Substitutions in a nanobody against an NTF2 family protein

The target is a nuclear transport factor 2 family protein from Asticcacaulis, and the binder is a nanobody.

Target sequence: MSGETELVRRYLRLYRERDRETCAGLLTERFTFTSPNDDHIDKAAYFERCWPPGDTVKRFEVTHIAVTGTVVFVRYLAKWPDQPAFHNVERFSIYNDRIAAIQVYFGAAA
Starting nanobody, numbered sequentially along the chain: EVQLVESGGGLVQAGGSLRLSCVASGIIVKHVYMAWYRQPPGNERDWVATIRARNIMYADSVKGRFTVSRDNAKNTLYLQMNSLEPEDTATYYCWDAKYQIWGQGTLVTVSS

This is the structural model for those sequences.
């Protein structure tokens, strides 16, 4: 398993455990988050807007990981309370053993 | 202290469009995990749509007709409702996951 893959798996685990401080340490200082809803928001905005409140993820299952250079793509199945499960892909850009960017591609209901 | 205020409801003819707004008052709500629900007269509250950082989901009955969006500068959640049908008649509520609060609702009536 590559160092990039291990970093991303660790980040996703800590994200699910809602360990905000440790997650923040895994991101670069100039980290950006991008999705259909947010365009290159910085680390402070990401934690303010996107950090999950309480226990709001019922399932999270990584189905595929692909590594190309310092970029990691993760496909996963996720389930929110009272809503259909869905698939997503997220692209993680790695720099100096930290995550420099996350880009989210919204998938359809499963 | 934190309140959600829906607006934009009213009477509209079938086939028409309406845009609902949900604005947090008091403490500014900057979080991206909000939802729209609706309660038809004499019925239970039904889920309509949810927006979170990592996905947007719609109930099957509104897919392709309704669109959720946000204006981050105004901390406002929108529900654009197109091709309205009489079955869309309901009181529409906004919900915020961070504070786990509901708005007071805005009535939408779709006439045939």
């Amino acid at each position: 398993m590559s160092g990039e893959t291990e970093l991303v798996r660790r980040y996703l685990r800590l994200y699910r455990e809602r360990d905000r401080e440790t997650c923040a340490g895994l991101l670069t200082e100039r980290f950006t988050f991008t999705s259909p809803n947010d365009d290159h928001i910085d680390k402070a905005a990401y934690f303010e807007r996107c950090w999950p409140p309480g226990d709001t993820v019922k399932r999270f299952e990584v189905t595929h990981i692909a590594v190309t250079g310092t970029v990691v793509f993760v496909r996963y199945l996720a389930k929110w309370p009272d809503q259909p499960a869905f698939h997503n892909v997220e692209r993680f850009s790695i720099y100096n053993d930290r995550i420099a960017a996350i880009q989210v591609y919204f998938g359809a209901a499963a | 202290e934190v309140q959600l205020v829906e607006s934009g409801g009213g009477l509209v003819q079938a086939g028409g469009s309406l845009r609902l707004s949900c604005v947090a008052s008091g403490i500014i709500v900057k979080h991206v995990y909000m939802a729209w629900y609706r309660q038809p007269p004499g019925n239970e509250r039904d889920w309509v749509a949810t927006i979170r950082a990592r996905n947007i989901m719609y109930a099957d009955s509104v897919k392709g007709r309704f669109t959720v969006s946000r204006d981050n500068a105004k901390n406002t959640l929108y529900l654009q409702m197109n091709s309205l049908e009489p079955e869309d008649t309901a009181t529409y509520y906004c919900w915020d996951a961070k504070y786990q609060i509901w708005g007071q609702g805005t009535l939408v009536t779709v006439s045939s």

Both the structures and the outcomes below are computed, with each complex modelled and then scored at its binding interface, and nothing here was measured.

1. What happens when H31Y/N55M is made in the starting nanobody? H31, in CDR1, rests against the target's R49. N55, in CDR2, lies against W80, F86 and F106 of the target, and its side chain hydrogen-bonds to N88 and to the backbone of G107.
Prediction: H31Y/N55M is predicted to destabilize the complex strongly, so the starting design stays the best so far. The model doesn't settle on a reliable placement for either new side chain, so there are no new contacts to read. M55 can't replace the polar bonds of N55 in kind, which may contribute, but the pair doesn't show which substitution does the harm.

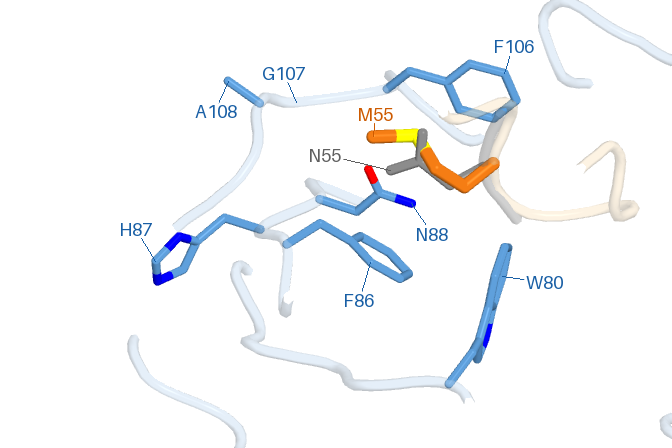
Close-up of N55M near the target's W80, F86, N88 and F106, with the old side chain in gray, the new one in orange and the target's residues in blue. Each close-up shows one of several predicted models, with close polar atoms joined by dashes; some don't hold up in repeat predictions, and the text doesn't count them.

2. What if N55M is paired with V32Y instead? V32 is in CDR1, where its backbone hydrogen-bonds to the backbone of the target's R49. N55 has the contacts described above, with both aromatic and polar partners on the target.
Prediction: V32Y/N55M is superior to the best design so far by the score, a plain gain, and both substitutions are carried forward. Y32 keeps the backbone bond to R49 and adds contacts with the target's N37, D38 and R49, including hydrogen bonds to D38 and to the backbone of N37. M55 gives up the polar bonds but stays against W80, F86 and F106. The neighboring Y33 also gains hydrogen bonds to the target's Y15 and to the backbone of C50. A likely reason is that tyrosine offers both an aromatic ring and a polar group where valine has neither, though the two substitutions aren't tested apart.

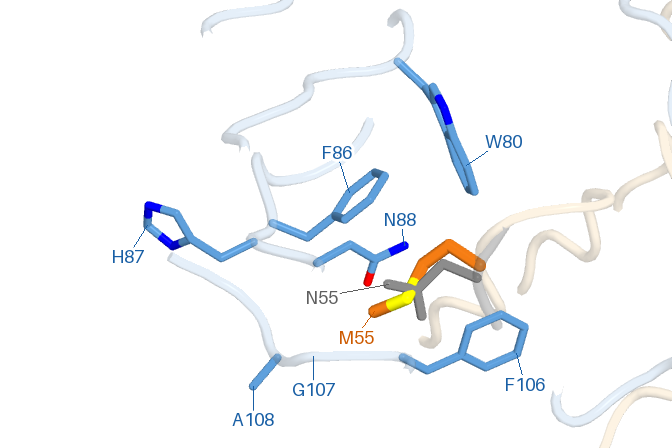
Close-up of N55M beside the target's W80, F86, N88 and F106.

3. Can Y33K/T50R bring useful positive charge to the interface? In the best design so far, Y33 of CDR1 touches the target's C50, W51, P52 and P53 and hydrogen-bonds to Y15 and to the backbone of C50. T50 of CDR2 sits against W80 and Q83 of the target, with a hydrogen bond to Q83.
Prediction: this design is far inferior by the score, and the best design so far is unchanged. Neither K33 nor R50 is placed with any confidence. Lysine has no aromatic ring to lay against W51 and the two prolines, which probably matters, but R50 could be equally at fault.

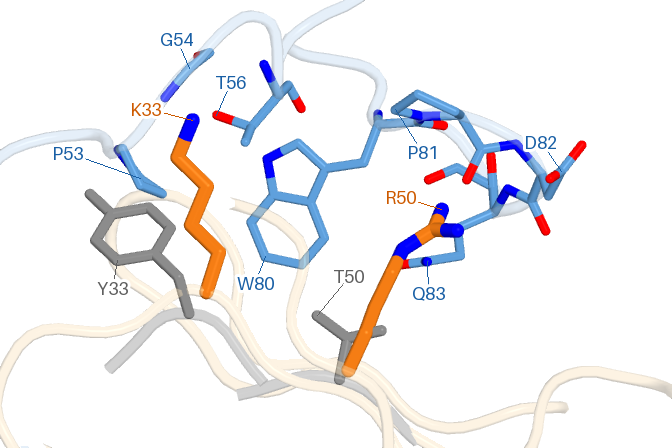
Close-up of Y33K/T50R near the target's P53, T56, W80 and Q83, with the variant laid onto the earlier design's pose.

4. How much does one added hydroxyl matter in A97S? A97 is in CDR3, and its one listed contact is a slight one with the target's P53.
Prediction: A97S alone is predicted to destabilize the complex by a large margin, and A97 is kept. The position of S97 against the target is too uncertain to interpret. Such a light contact with P53 doesn't explain so large a loss, and the cause stays open.

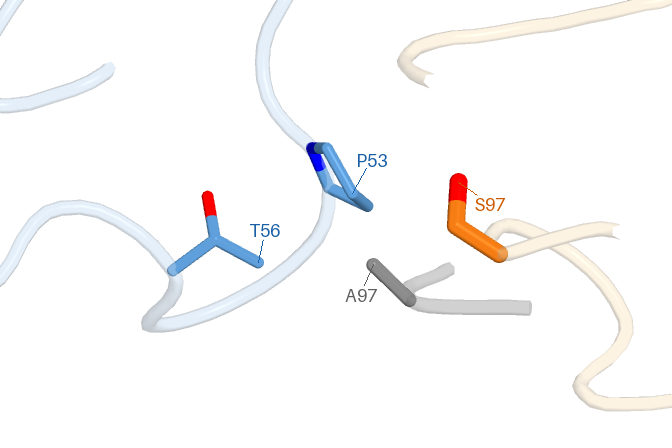
Close-up of A97S near the target's P53 and T56.

5. Would R54M/A97L do better by trading polar character for hydrophobic bulk? R54, in CDR2, forms a salt bridge with the target's E90, hydrogen-bonds to Y15 and Y46, and lies against Y15, F33 and E90. Its backbone also bonds to N88. A97 touches P53 lightly.
Prediction: the answer is a large drop by the score, and neither substitution is kept. No dependable contacts emerge for M54 or L97. Methionine carries no charge, so losing the partner of E90 is a likely part of the problem. Position 97 has also proved sensitive by itself, so the pair can't assign the blame.

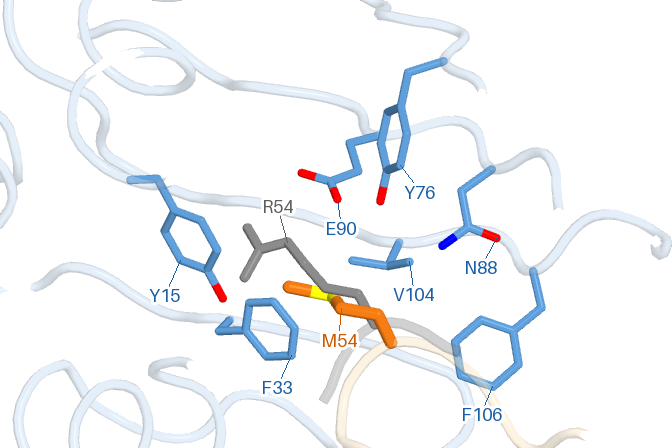
Close-up of R54M near the target's Y15, F33, N88 and E90.

6. What does T50D/A53T do in CDR2? T50 touches the target's W80 and Q83 and hydrogen-bonds to Q83. A53 is a small residue resting against C50 of the target.
Prediction: T50D/A53T is predicted to destabilize the complex severely, leaving the best design so far in place. The modelled interface is too unsure to say where D50 and T53 end up. Threonine is bulkier than alanine, so crowding near C50 is one possible reason, but the new negative charge at position 50 is another change that this design doesn't separate.

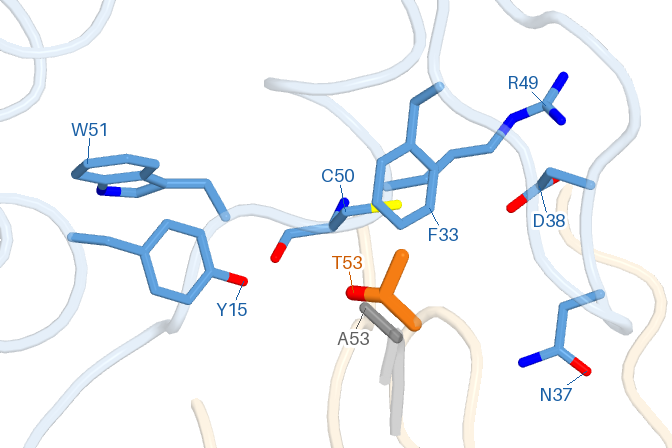
Close-up of A53T near the target's N37, R49, C50 and W51, with the variant laid onto the earlier design's pose.

7. Does Y32R improve on tyrosine by offering a charge to the target's D38? Y32 touches N37, D38 and R49 of the target. It hydrogen-bonds to D38 and to the backbone of N37, and its own backbone bonds to that of R49.
Prediction: Y32R is far inferior by the score, so Y32 remains. R32 does form a salt bridge with D38 and keeps the backbone bond to R49, but it loses N37. Nearby, Y33 loses its hydrogen bonds to Y15 and C50. The new arginine also lies close to the target's R49, and repulsion between these like charges probably outweighs the attraction to D38.

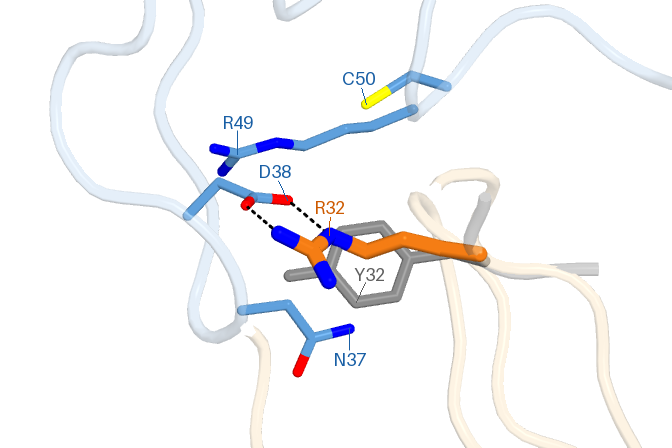
Close-up of Y32R near the target's N37, D38, R49 and C50.

8. What if the side chain at position 54 is removed altogether, in R54G/K98M? R54 pairs with the target's E90 and also reaches Y15, Y46 and F33, while its backbone bonds to N88. K98, in CDR3, rests against P53 of the target.
Prediction: a large destabilization is expected, and the design isn't adopted. The model gives no trustworthy view of G54 or M98 against the target. Glycine has no side chain with which to pair with E90, a likely cost, although K98M may contribute too.

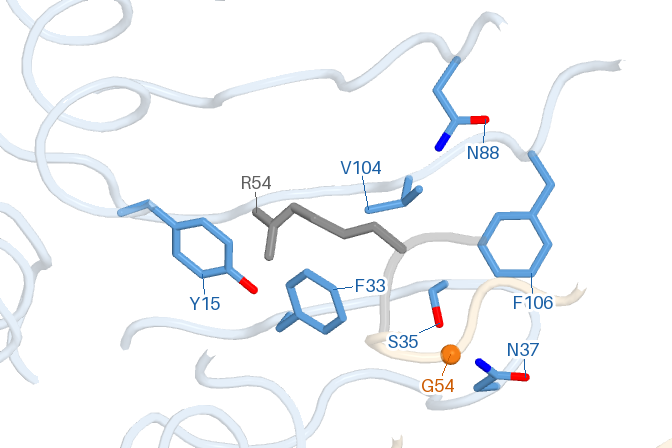
Close-up of R54G near the target's Y15, F33, N88 and F106, with the variant laid onto the earlier design's pose.

9. Can smaller or differently shaped side chains serve in Y32T/M55L? Y32 has its contacts with the target's N37, D38 and R49, and M55 lies against W80, F86 and F106.
Prediction: the design scores far below the best so far, which stays as it was. T32 holds no steady contact with the target, and L55 just grazes G107. The binder's R54 also loses its hydrogen bond to the target's Y15. Threonine is much smaller than tyrosine and has no ring, which may explain the loss at position 32. Leucine is hydrophobic like methionine, so the share of M55L is harder to judge.

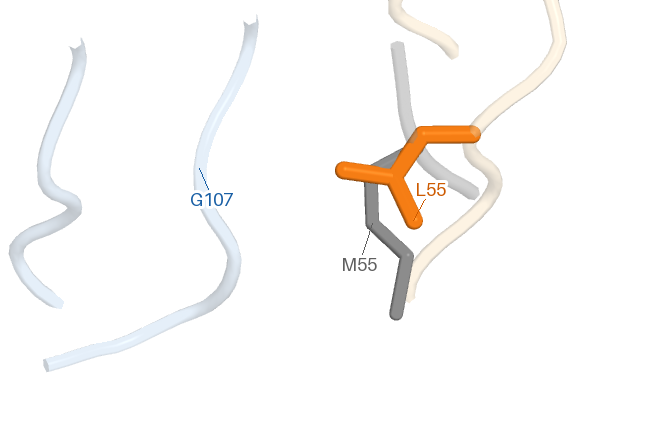
Close-up of M55L near the target's G107, with the old binder laid onto the new pose.

10. What happens when a charge is reversed, in R52E? R52 is in CDR2, touching the target's T56 and W80. Its side chain hydrogen-bonds to the backbone of T56, and its backbone bonds to N37.
Prediction: R52E is predicted to leave the stability of the complex about the same, and R52 is retained. E52 keeps the backbone bond to N37 and stays against W80, now with a hydrogen bond to it. Y33 changes partners, losing Y15 and C50 but gaining T56, W80 and a bond to Q83. Since R52 has no salt bridge with the target here, reversing its charge probably breaks no important pairing.

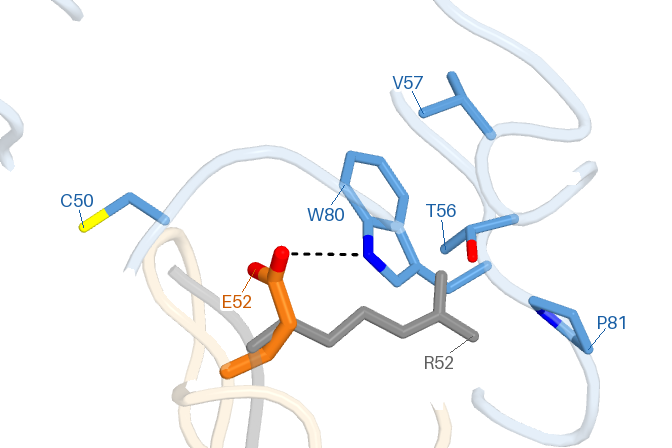
Close-up of R52E near the target's C50, T56, W80 and P81.

11. Can a small polar residue stand in for tyrosine, in Y33N? Y33 touches the target's C50, W51, P52 and P53, and hydrogen-bonds to Y15 and to the backbone of C50.
Prediction: Y33N is inferior by the score, a plain loss rather than a large one, and Y33 stays. N33 keeps a single listed interaction, a hydrogen bond to the backbone of P52. Elsewhere, the binder's T50 and M55 both lose contact with W80. Asparagine is smaller and has no aromatic ring, so it likely covers this patch of tryptophan and proline less well.

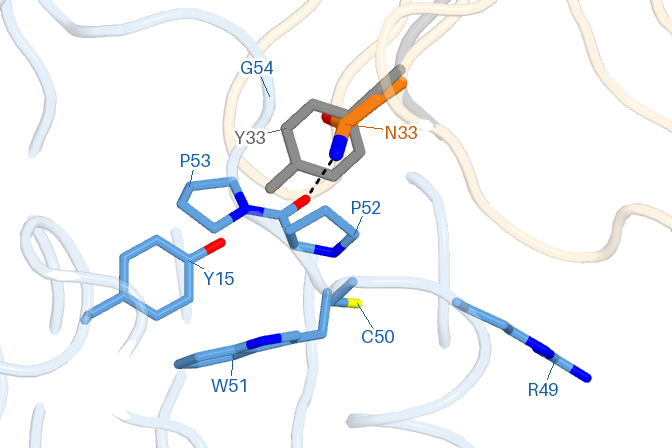
Close-up of Y33N near the target's Y15, C50, W51, P52 and P53.

12. How does CDR1 respond to K30E/Y32H? K30 sits against the target's E48. Y32 touches N37, D38 and R49, with its hydrogen bond to D38.
Prediction: K30E/Y32H is predicted to be strongly destabilizing, and neither substitution goes forward. Where E30 and H32 would sit is left unclear by the model. Placing a glutamate near E48 brings like charges together, a probable penalty, but H32 changes an important contact at the same time.

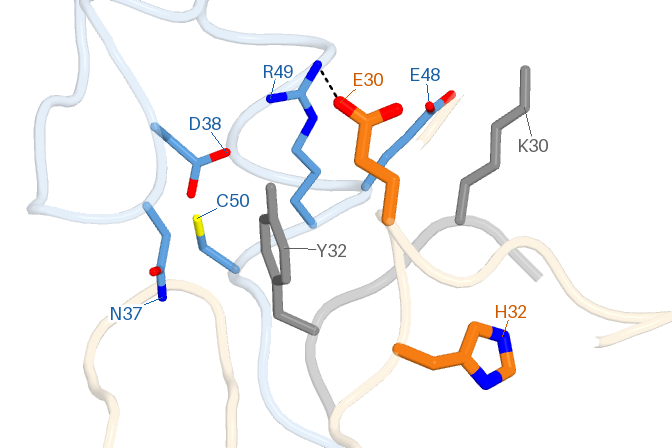
Close-up of K30E/Y32H near the target's N37, D38, E48 and R49.

13. Is a larger aromatic residue welcome at position 33, in Y32Q/Y33W? Y32 covers the target's N37, D38 and R49, while Y33 covers C50, W51, P52 and P53 and hydrogen-bonds to Y15.
Prediction: by the score this design is much worse, and both tyrosines are kept. Neither Q32 nor W33 can be located reliably. Glutamine lacks the ring of Y32, which may weaken the contact there. Tryptophan at 33 isn't tested alone, so its own effect is unknown.

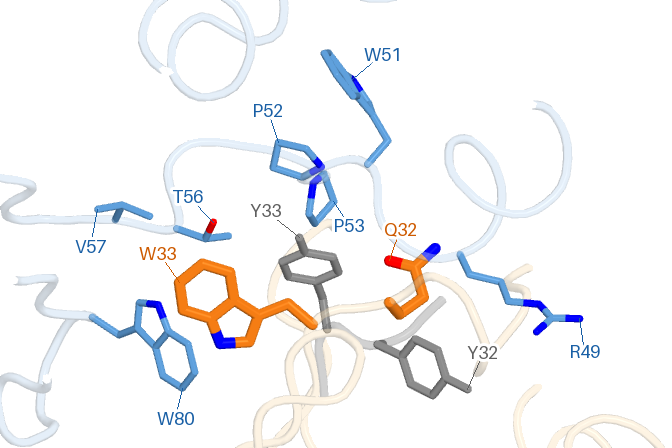
Close-up of Y32Q/Y33W near the target's R49, W51, P53 and W80, with the variant laid onto the earlier design's pose.

14. Can I51L, a swap between two hydrophobic residues of similar size, change anything? I51 is in CDR2 and makes a marginal contact with the target's N37.
Prediction: I51L is predicted to stabilize the complex, a plain improvement, and it is carried forward with V32Y and N55M. L51 has the same marginal contact with N37 as before. The contacts at this position therefore don't explain the gain.

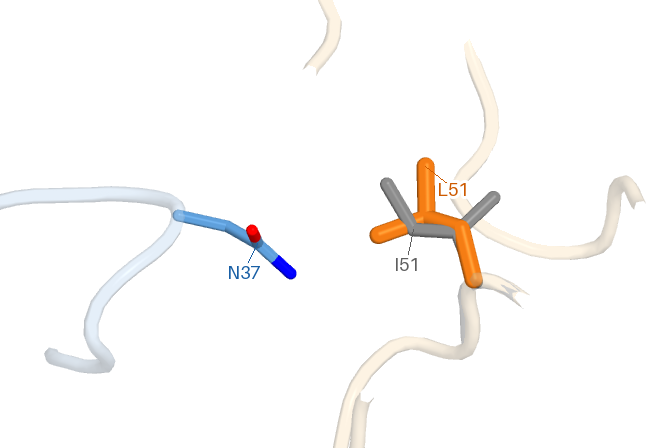
Close-up of I51L near the target's N37.

15. With L51 in place, what does Y32H/K98F do? Y32 now touches the target's N37, D38, R49 and C50 and keeps its hydrogen bond to D38. K98 rests against P53.
Prediction: a large loss by the score, so Y32 and K98 remain. The new side chains have no well-defined position on the target. Histidine has a smaller ring than tyrosine and may fill the space less well, but K98F is an equally open suspect.

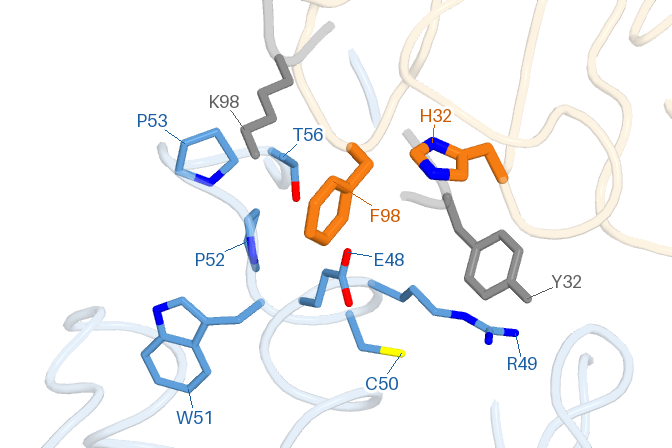
Close-up of Y32H/K98F near the target's R49, C50, W51 and P53.

16. Could two histidines replace the two tyrosines, in Y32H/Y33H? Y32 reaches N37, D38, R49 and C50 of the target, and Y33 reaches C50, W51, P52 and P53, with hydrogen bonds to Y15 and to the backbone of C50.
Prediction: Y32H/Y33H is far inferior, and the best design so far holds. Again, the contacts of the new residues can't be read with confidence. Both positions lose size and aromatic surface together, a likely cause that can't be divided between them.

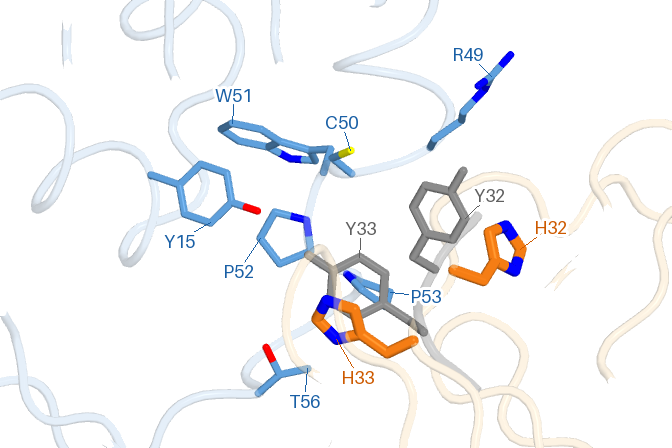
Close-up of Y32H/Y33H near the target's Y15, C50, W51 and P53, with the variant laid onto the earlier design's pose.

17. What if both CDR2 arginines go, in R52M/R54G? R52 touches the target's T56 and W80 and hydrogen-bonds to the backbone of T56. R54 has its salt bridge with E90 and its bonds to Y15, Y46 and N88.
Prediction: R52M/R54G is predicted to destabilize the complex greatly, and both arginines are kept. M52 lies against W80 and F86, and its backbone bonds to N37. G54 retains just the backbone bond to N88. The missing charge opposite E90 is a likely reason, though R52M isn't separated from it.

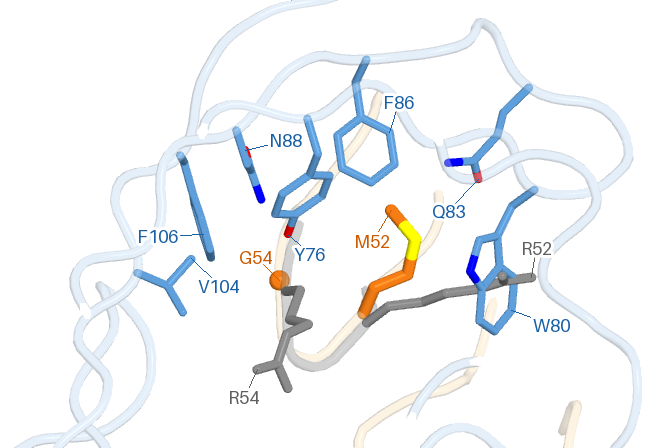
Close-up of R52M/R54G near the target's W80, F86, N88 and F106.

The overall best design carries V32Y, I51L and N55M. It is predicted to be far superior to the starting nanobody, with moderate confidence in its modelled interface.

Final nanobody: EVQLVESGGGLVQAGGSLRLSCVASGIIVKHYYMAWYRQPPGNERDWVATLRARMIMYADSVKGRFTVSRDNAKNTLYLQMNSLEPEDTATYYCWDAKYQIWGQGTLVTVSS

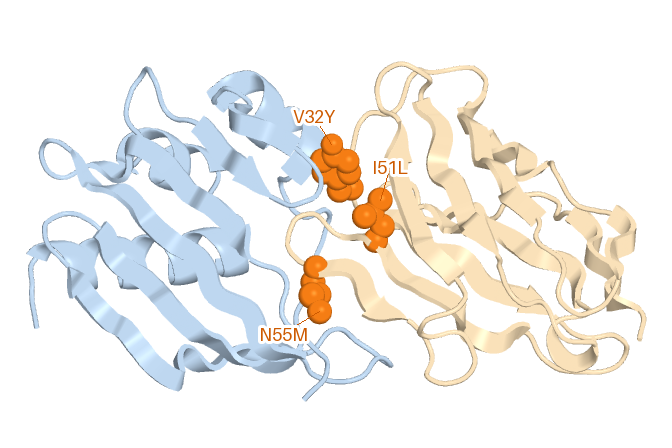
The whole final complex, with the target in pale blue, the binder in pale orange and the side chains that differ from the start, Y32, L51 and M55, as orange spheres.

What does this target want from a binder? The predictions favor tyrosine at binder positions 32 and 33, where an aromatic, partly polar side chain can meet the target's N37, D38 and R49 on one side and C50, W51, P52 and P53 on the other. Arginine at 32 and asparagine at 33 are each unfavorable alone. The other replacements there also fail, but always in pairs.

At position 54, the predictions favor an arginine facing the target's E90. Each design without it fares much worse, though always alongside a second substitution. Position 55 can hold a hydrophobic methionine against W80, F86 and F106, at least together with Y32. Position 52 looks more forgiving, since glutamate does about as well as arginine.

Alanine at 97 is best left alone, and leucine at 51 is favored, although the contacts explain neither result. T50, A53, K30, H31 and K98 were changed only in pairs that fared badly, so keeping them is the cautious choice rather than a proven need. In general, avoid placing positive charge beside the target's R49, and be wary of negative charge beside E48 or of losing the positive charge opposite E90.